# Mutating an antibody Fv against a bacterial VOC domain-containing protein

The target is a bacterial VOC domain-containing protein: MTTANGVTLDFATVDIDIPVQHYAFLVSEDEFDAILARLVEGGIPVQADPQGRHPGRINRNDGGRGVYFSDPSGHGMEAFTRPYGSDPSSPLNGVTQDVPGAR

The starting Fv, numbered sequentially along each chain: VH: EVQLVESGGGLVQPGRSLRLSCAASGFTFSDHLMHWVRQVPGKGLEWVSGININGSYIGYVKSVKGRFTISRDNAKNSLYLQMNSLRAEDTALYYCVKNDYDDDTGADHLSWGQGTLVTVSS VL: DIQMTQSPSTLSASVGDRVTITCRASQSVYNYLAWYQQKPGKAPKFLIYKGSNLGRGTPSRFSGSGDGTEFSLTISSLQPDDFATYYCLENFMLRSTFGQGTKVEIK

In silico complex, binder last:
Amino acid sequence: MTTANGVTLDFATVDIDIPVQHYAFLVSEDEFDAILARLVEGGIPVQADPQGRHPGRINRNDGGRGVYFSDPSGHGMEAFTRPYGSDPSSPLNGVTQDVPGAR
Amino acid sequence: EVQLVESGGGLVQPGRSLRLSCAASGFTFSDHLMHWVRQVPGKGLEWVSGININGSYIGYVKSVKGRFTISRDNAKNSLYLQMNSLRAEDTALYYCVKNDYDDDTGADHLSWGQGTLVTVSS
Amino acid sequence: DIQMTQSPSTLSASVGDRVTITCRASQSVYNYLAWYQQKPGKAPKFLIYKGSNLGRGTPSRFSGSGDGTEFSLTISSLQPDDFATYYCLENFMLRSTFGQGTKVEIK
């Protein structure tokens, strides 16, 4: 899968020693669907918020969709469809939705 | 009255194991993220591990990953830290820590127990 | 892990002084930075969340600023109760990192 910024999202294990960090990817709606489907199929826990207060859910921030998860190395990963702060008046800010079949 | 009461600390030799427990009361335990934070006496604070509300998301500081296991039992209002392969540098006061988050204001702060002392010495 | 570096490590000041403590993150933590105060033998006490918002009960002489990688805690007029060690904490993700601490001592 290729993100909106041209990064290919690959869930293969990377055998290098890199710091545990947060990675955020602005993606298209179709890419988001594909990422979310792979996370659910792989049994990877997802959450609507970076700390895990809303497990098994996605957010609707800025009128888009967003999801947090961990890669196999423990990095914090985020995929989202609208830039941070792009719609601060959206009635969907703060709303979360269940992801069927998610952990 | 929020209360977090740690137990299970003590003096142990390097390479041995301890299990820390934290009994929580005065709040809905299953709604809160929980952490272990340690502090060598006279030194700074170090986040050790955290666990989300249902245990699906867990983190560890690099120095303890693979040796320590955080867990929670929401039915017993309890948080645990299993510490294996203890080293001298694990000597510290270990705090049970509750993450408070107010959805209305966005306030995000930590509430702390009194700590349980772990000493790892030959 | 994210590195959080506080400066200075120790600060000597007199009652009434304006003091500023800085905290630098090795990568952006957006505005998810908190400040804590700790006195010997006590658990840390919450002061500031999300870079600049005063916690309930935090005296108004405390202020926080910054976002991204550079943050400051300022005490506008130091009081006797303010001699303590101060820690920044990044907490955007569940994984969190404290700065090494800044001890504010009486001159």

None of these binders was made or assayed, so all structures and binding effects are computed predictions.

## VH I53P

What does I53P in CDR-H2 do? Predicted binding is improved, and this mutant becomes the parent. Isoleucine rests on target Pro55, whereas proline lies against target Arg53. A few VL contacts disappear, so the gain may come from proline restraining the loop in a useful shape.

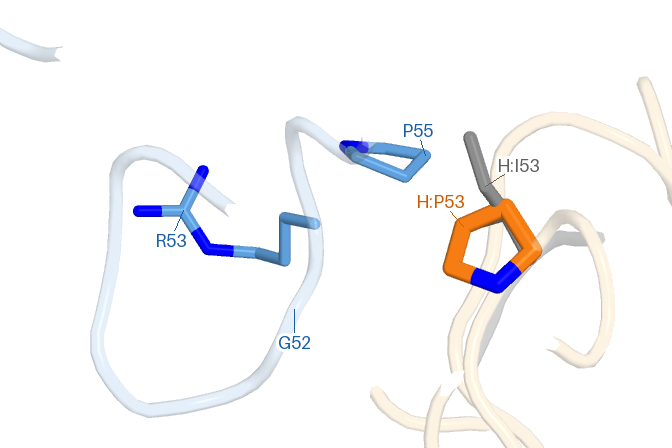
VH I53P near target Gly52, Arg53 and Pro55, with the old side chain gray, the new one orange and target residues blue. Only one of the repeated predictions is pictured each time, with dashes for its possible hydrogen bonds; the description keeps to bonds found in a majority of the models.

## VH N99D and VL N91Y

How do these CDR3 mutations fare together? They are expected to help, and both enter the parent. VH Asn99 only grazes target Gln51, but aspartate forms a salt bridge with target Arg53. VL residue 91 loses its backbone hydrogen bond to target Gln51. The charge pair is the likelier cause, though neither mutation is tested alone.

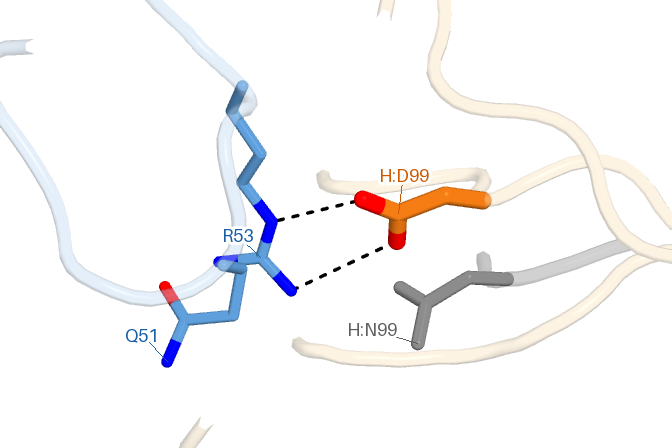
VH N99D with target Gln51 and Arg53.

## VH A107E and VL R95P

What follows from adding a glutamate and removing an arginine? Predicted binding is about the same, so the parent stays. VH residue 107 has no lasting target contact in either form, and VL Pro95 gives up only a faint touch on target Val20.

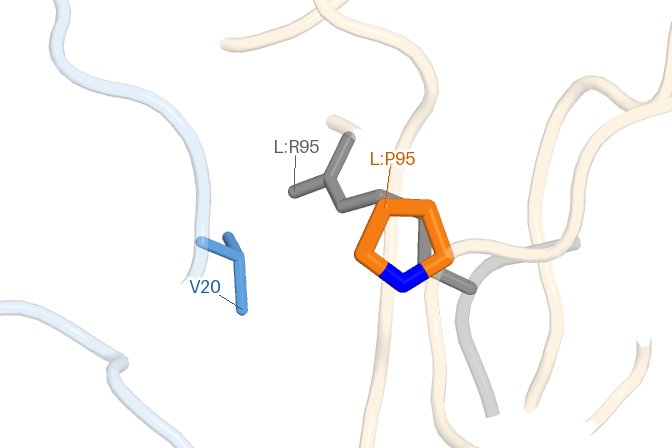
VL R95P with target Val20.

## VH G55S and VH Y57L

How does CDR-H2 take this pair? Predicted binding is greatly reduced. VH Tyr57 lies against target Gln47, Gln51 and Gly52, which leucine, lacking the broad ring, merely skims. VH residue 55 stays off the target, although replacing glycine could affect the loop.

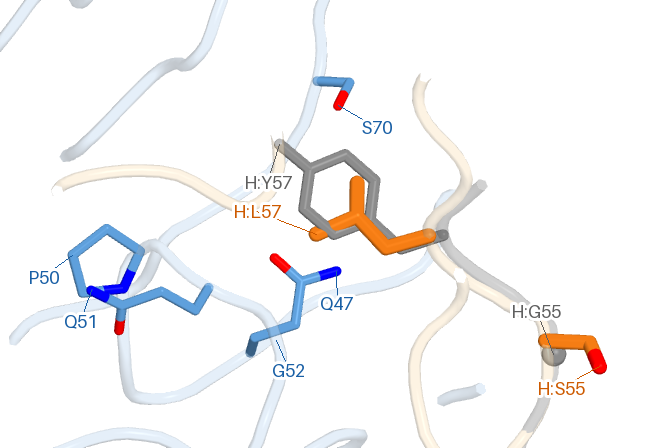
VH Y57L and G55S near target Gln47, Gln51 and Gly52.

## VH Y57L and VH A107E

What if Y57L comes with A107E instead? Predicted binding is essentially unchanged, and the parent is kept. Leucine again loosens the packing on target Gln47, Gln51 and Gly52, while VH Glu107 finds no steady partner. The contacts do not explain why this pair is tolerated.

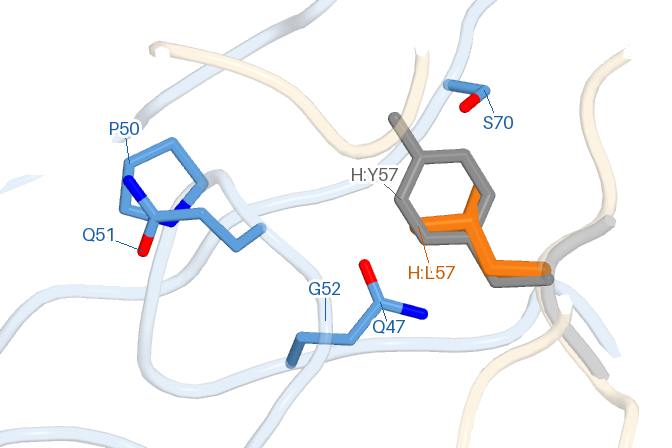
VH Y57L with target Gln47, Gln51, Gly52 and Ser70.

## VH Y57L and VL S96F

And Y57L with S96F in CDR-L3? This is expected to hurt badly. The tyrosine's packing goes, as does the hydrogen bond from VL Tyr30 to target His22. VL Phe96, replacing a serine with no regular target contact, only brushes target Arg53.

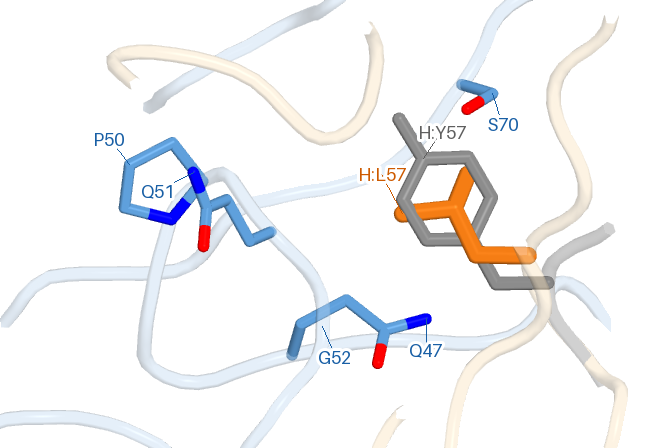
VH Y57L beside target Gln47, Pro50 and Gln51.

## VL S96F

What does S96F do alone? Predicted binding is sharply reduced. The ring reaches target Gln51 and Arg53 without settling on either, while VH Leu33 and Tyr57 lose their packing on target Gly52. The extra bulk may fit poorly in the loop as it stands.

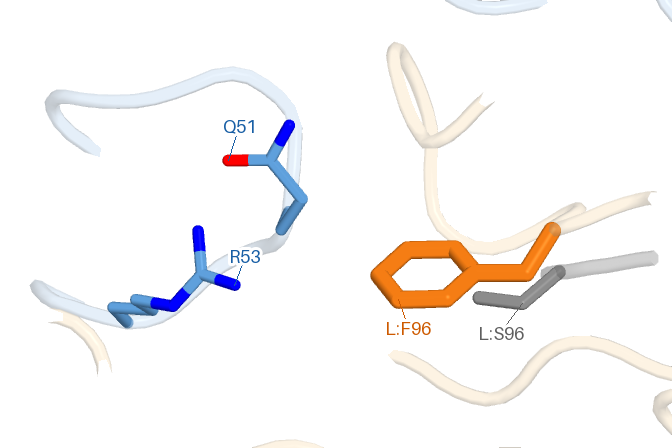
VL S96F with target Gln51 and Arg53.

## VH L33R and VH D108E

What comes of pairing L33R with D108E? Predicted binding is greatly reduced, and no reliable pose emerges. In the parent, VH Leu33 sits against target Gln51, Gly52 and Arg53, and VH Asp108 forms a salt bridge with that arginine. A new positive charge could repel it, or the longer acid could misplace the bridge.

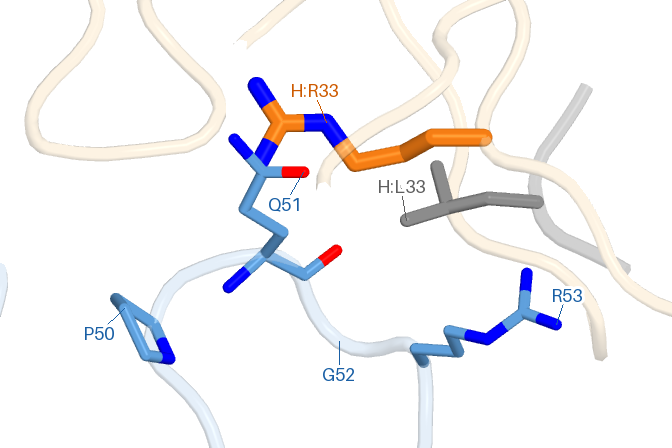
VH L33R near target Gln51, Gly52 and Arg53.

## VH Y57L

How does Y57L fare by itself? It is expected to hurt severely. Close packing on target Gln47, Gln51 and Gly52 again becomes glancing contact. This suggests that the ring matters in this parent, although the mutant that also carries VH A107E somehow manages without it.

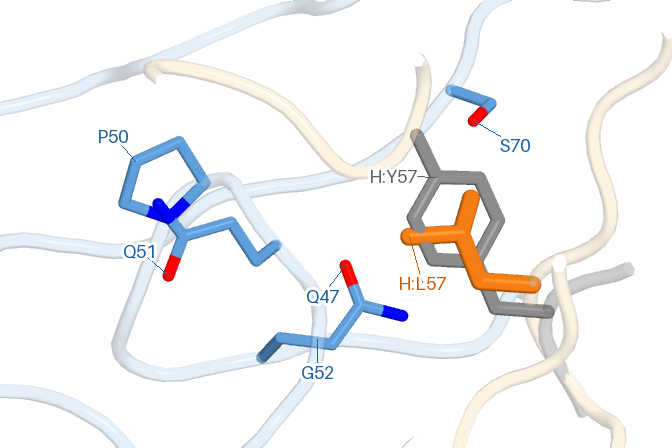
VH Y57L among target Gln47, Pro50, Gln51, Gly52 and Ser70.

## VL R95P

And R95P on its own? Predicted binding hardly moves, leaving the parent in place. The arginine's fleeting contact with target Val20 vanishes, and it apparently contributes little.

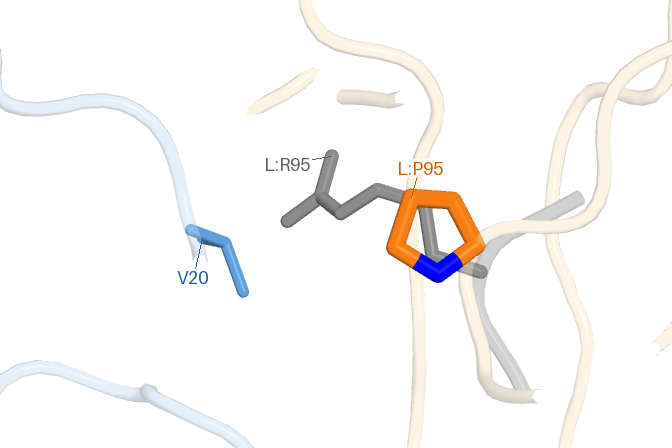
VL R95P beside target Val20.

## VH L33Y and VL Y91F

What is the effect of these aromatic replacements? Predicted binding is much reduced, and the complex cannot be modelled with confidence. VL Tyr91 has only marginal target contact, whereas VH Leu33 fits against target Gln51 through Arg53. Crowding by the larger tyrosine is plausible, but the mutations are not separated.

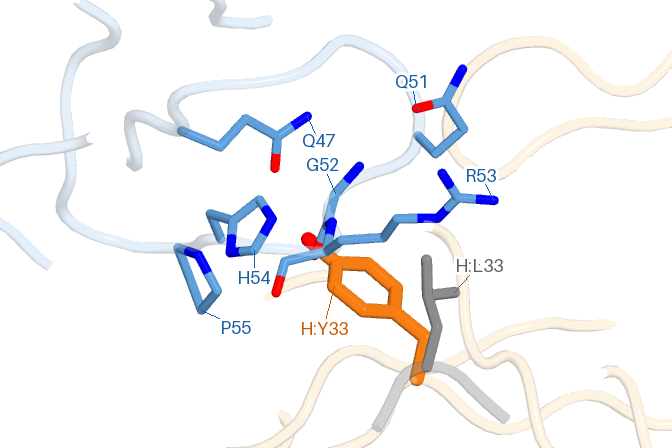
VH L33Y, laid onto the parent's pose, near target Gln51, Gly52 and Arg53.

## VH D31E and VH P53L

What happens with D31E and P53L? The pair is expected to hurt. Neither acid at VH position 31 holds a target contact, and VH Leu53 lies on target Arg53 where proline meets target Pro55. Losing proline's rigidity may be the cost, which would agree with the first mutant.

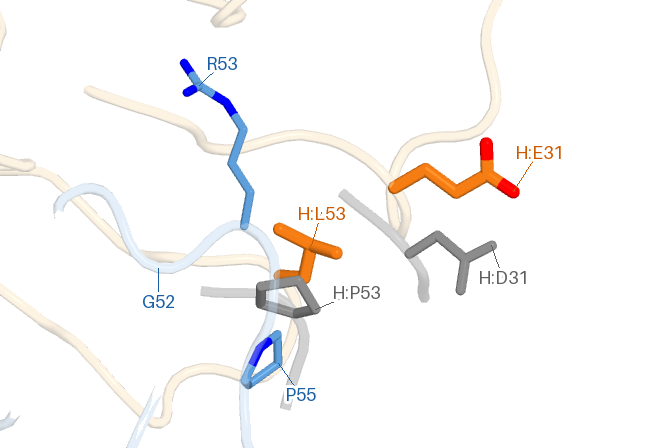
VH P53L and D31E with target Gly52, Arg53 and Pro55.

## VH D31Y and VL Y30F

How do these CDR1 mutations play out? Predicted binding is reduced. VH Tyr31 remains away from the target, while VL Phe30, without the hydroxyl, loses the hydrogen bond to target His22. That loss is a likely cause, though D31Y may contribute.

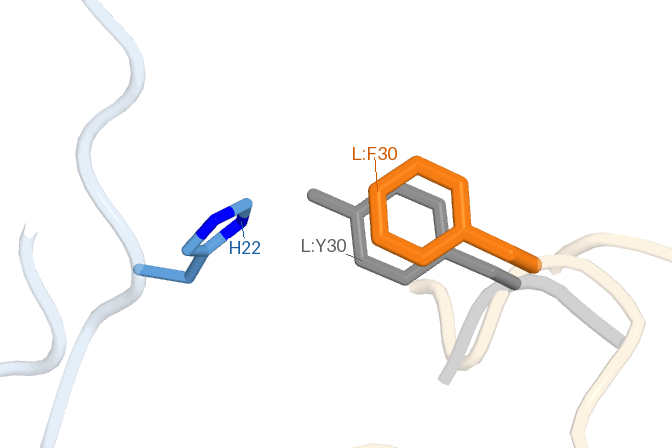
VL Y30F with target His22.

## VH Y57F and VL Y30P

What if both tyrosines are replaced? A large reduction in predicted binding follows. VH Phe57 still covers target Gln47 and Gln51, though no longer Gly52. VL Pro30 lets go of target His22 and may distort its loop, making it the stronger suspect.

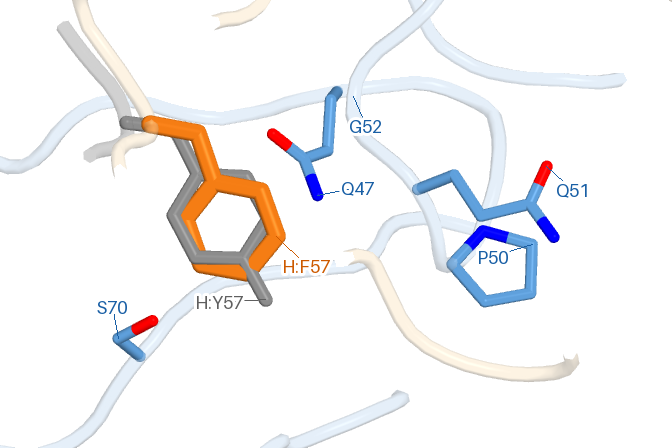
VH Y57F near target Gln47, Gln51 and Gly52.

## VL R95P and VL S96F

What do these neighbors do together? Predicted binding is improved, and both join the parent. Unlike serine, VL Phe96 packs against target Gln51, while VL Pro95 grazes target Val20 as arginine does. VL Gln27 gains a hydrogen bond to target Gln21, and VL Tyr32 meets target Pro50.

Alone, R95P is predicted to be neutral and S96F very harmful, so the benefit needs both. Proline may shape the loop so that the ring can seat.

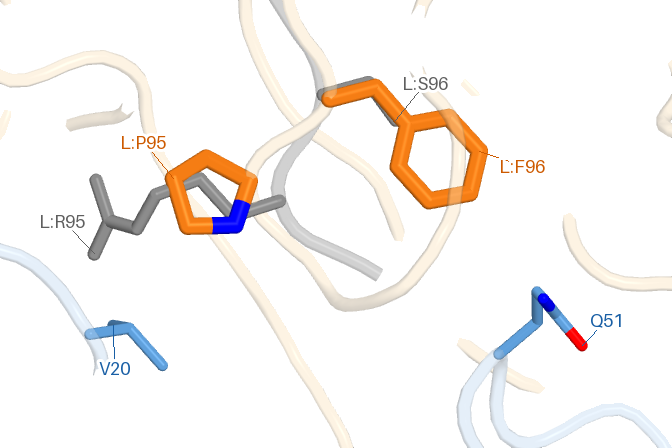
VL R95P and S96F with target Val20 and Gln51.

## VH S56T

What does threonine's extra methyl group do here? Predicted binding is about level, and the mutation is not kept. Both residues rest on target Pro45. VH Asn52 loses its hydrogen bond to the backbone of target Gly52, at little apparent cost.

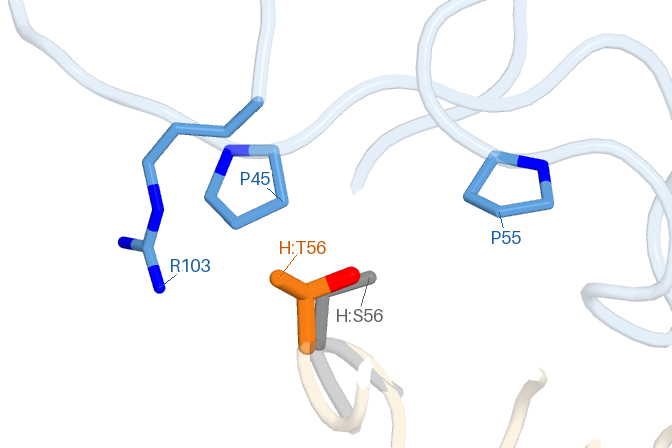
VH S56T with target Pro45, Pro55 and Arg103.

## VL M93H

How does CDR-L3 respond to M93H? It is expected to hurt greatly, with no dependable pose to inspect. In the parent, methionine nestles against target His22, Pro50 and Gly76. A rigid, more polar ring probably suits this spot less well than a flexible hydrophobic chain.

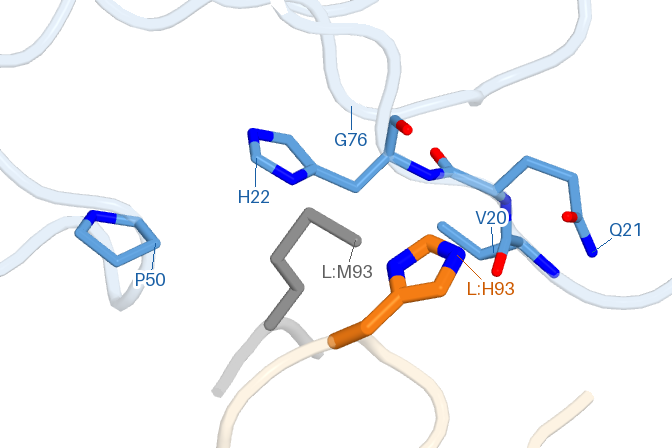
VL M93H, laid onto the parent's pose, near target His22, Pro50 and Gly76.

## VH I53P and N99D with VL N91Y, R95P and S96F

The best design carries these five mutations, and its predicted binding is greatly improved over the start, with a confidently modelled interface.

Its sequence is: VH: EVQLVESGGGLVQPGRSLRLSCAASGFTFSDHLMHWVRQVPGKGLEWVSGINPNGSYIGYVKSVKGRFTISRDNAKNSLYLQMNSLRAEDTALYYCVKDDYDDDTGADHLSWGQGTLVTVSS VL: DIQMTQSPSTLSASVGDRVTITCRASQSVYNYLAWYQQKPGKAPKFLIYKGSNLGRGTPSRFSGSGDGTEFSLTISSLQPDDFATYYCLEYFMLPFTFGQGTKVEIK

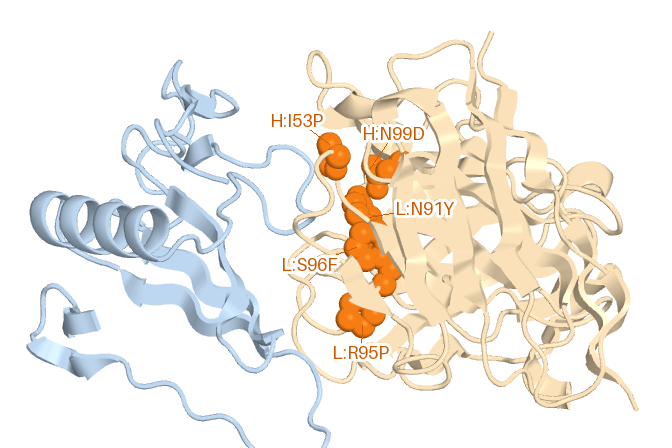
The final complex, with the target pale blue, the binder pale orange and side chains that differ from the start as orange spheres.

## What this target wants from a binder

The predictions favor a binder that surrounds the target loop from Pro50 to Pro55. Target Arg53 is best served by acids at VH positions 99 and 108. Around target Gln51, the favored side chains are a medium-sized hydrophobic leucine at VH 33, an aromatic tyrosine at VH 57, and phenylalanine at VL 96 provided proline precedes it. Proline is also preferred at VH 53.

At target His22, the predictions favor a hydrogen-bonding tyrosine at VL 30 and hydrophobic packing from VL Phe92 and Met93. VH position 56 accepts serine or threonine.

They argue against histidine at VL 93, Phe96 without Pro95 in VL and, in most settings, leucine at VH 57. On the evidence of double mutants only, they also disfavor a bulky or positive residue at VH 33 and the loss of VL Tyr30. Neighboring mutations deserve evaluation together, since their separate predicted effects need not add up.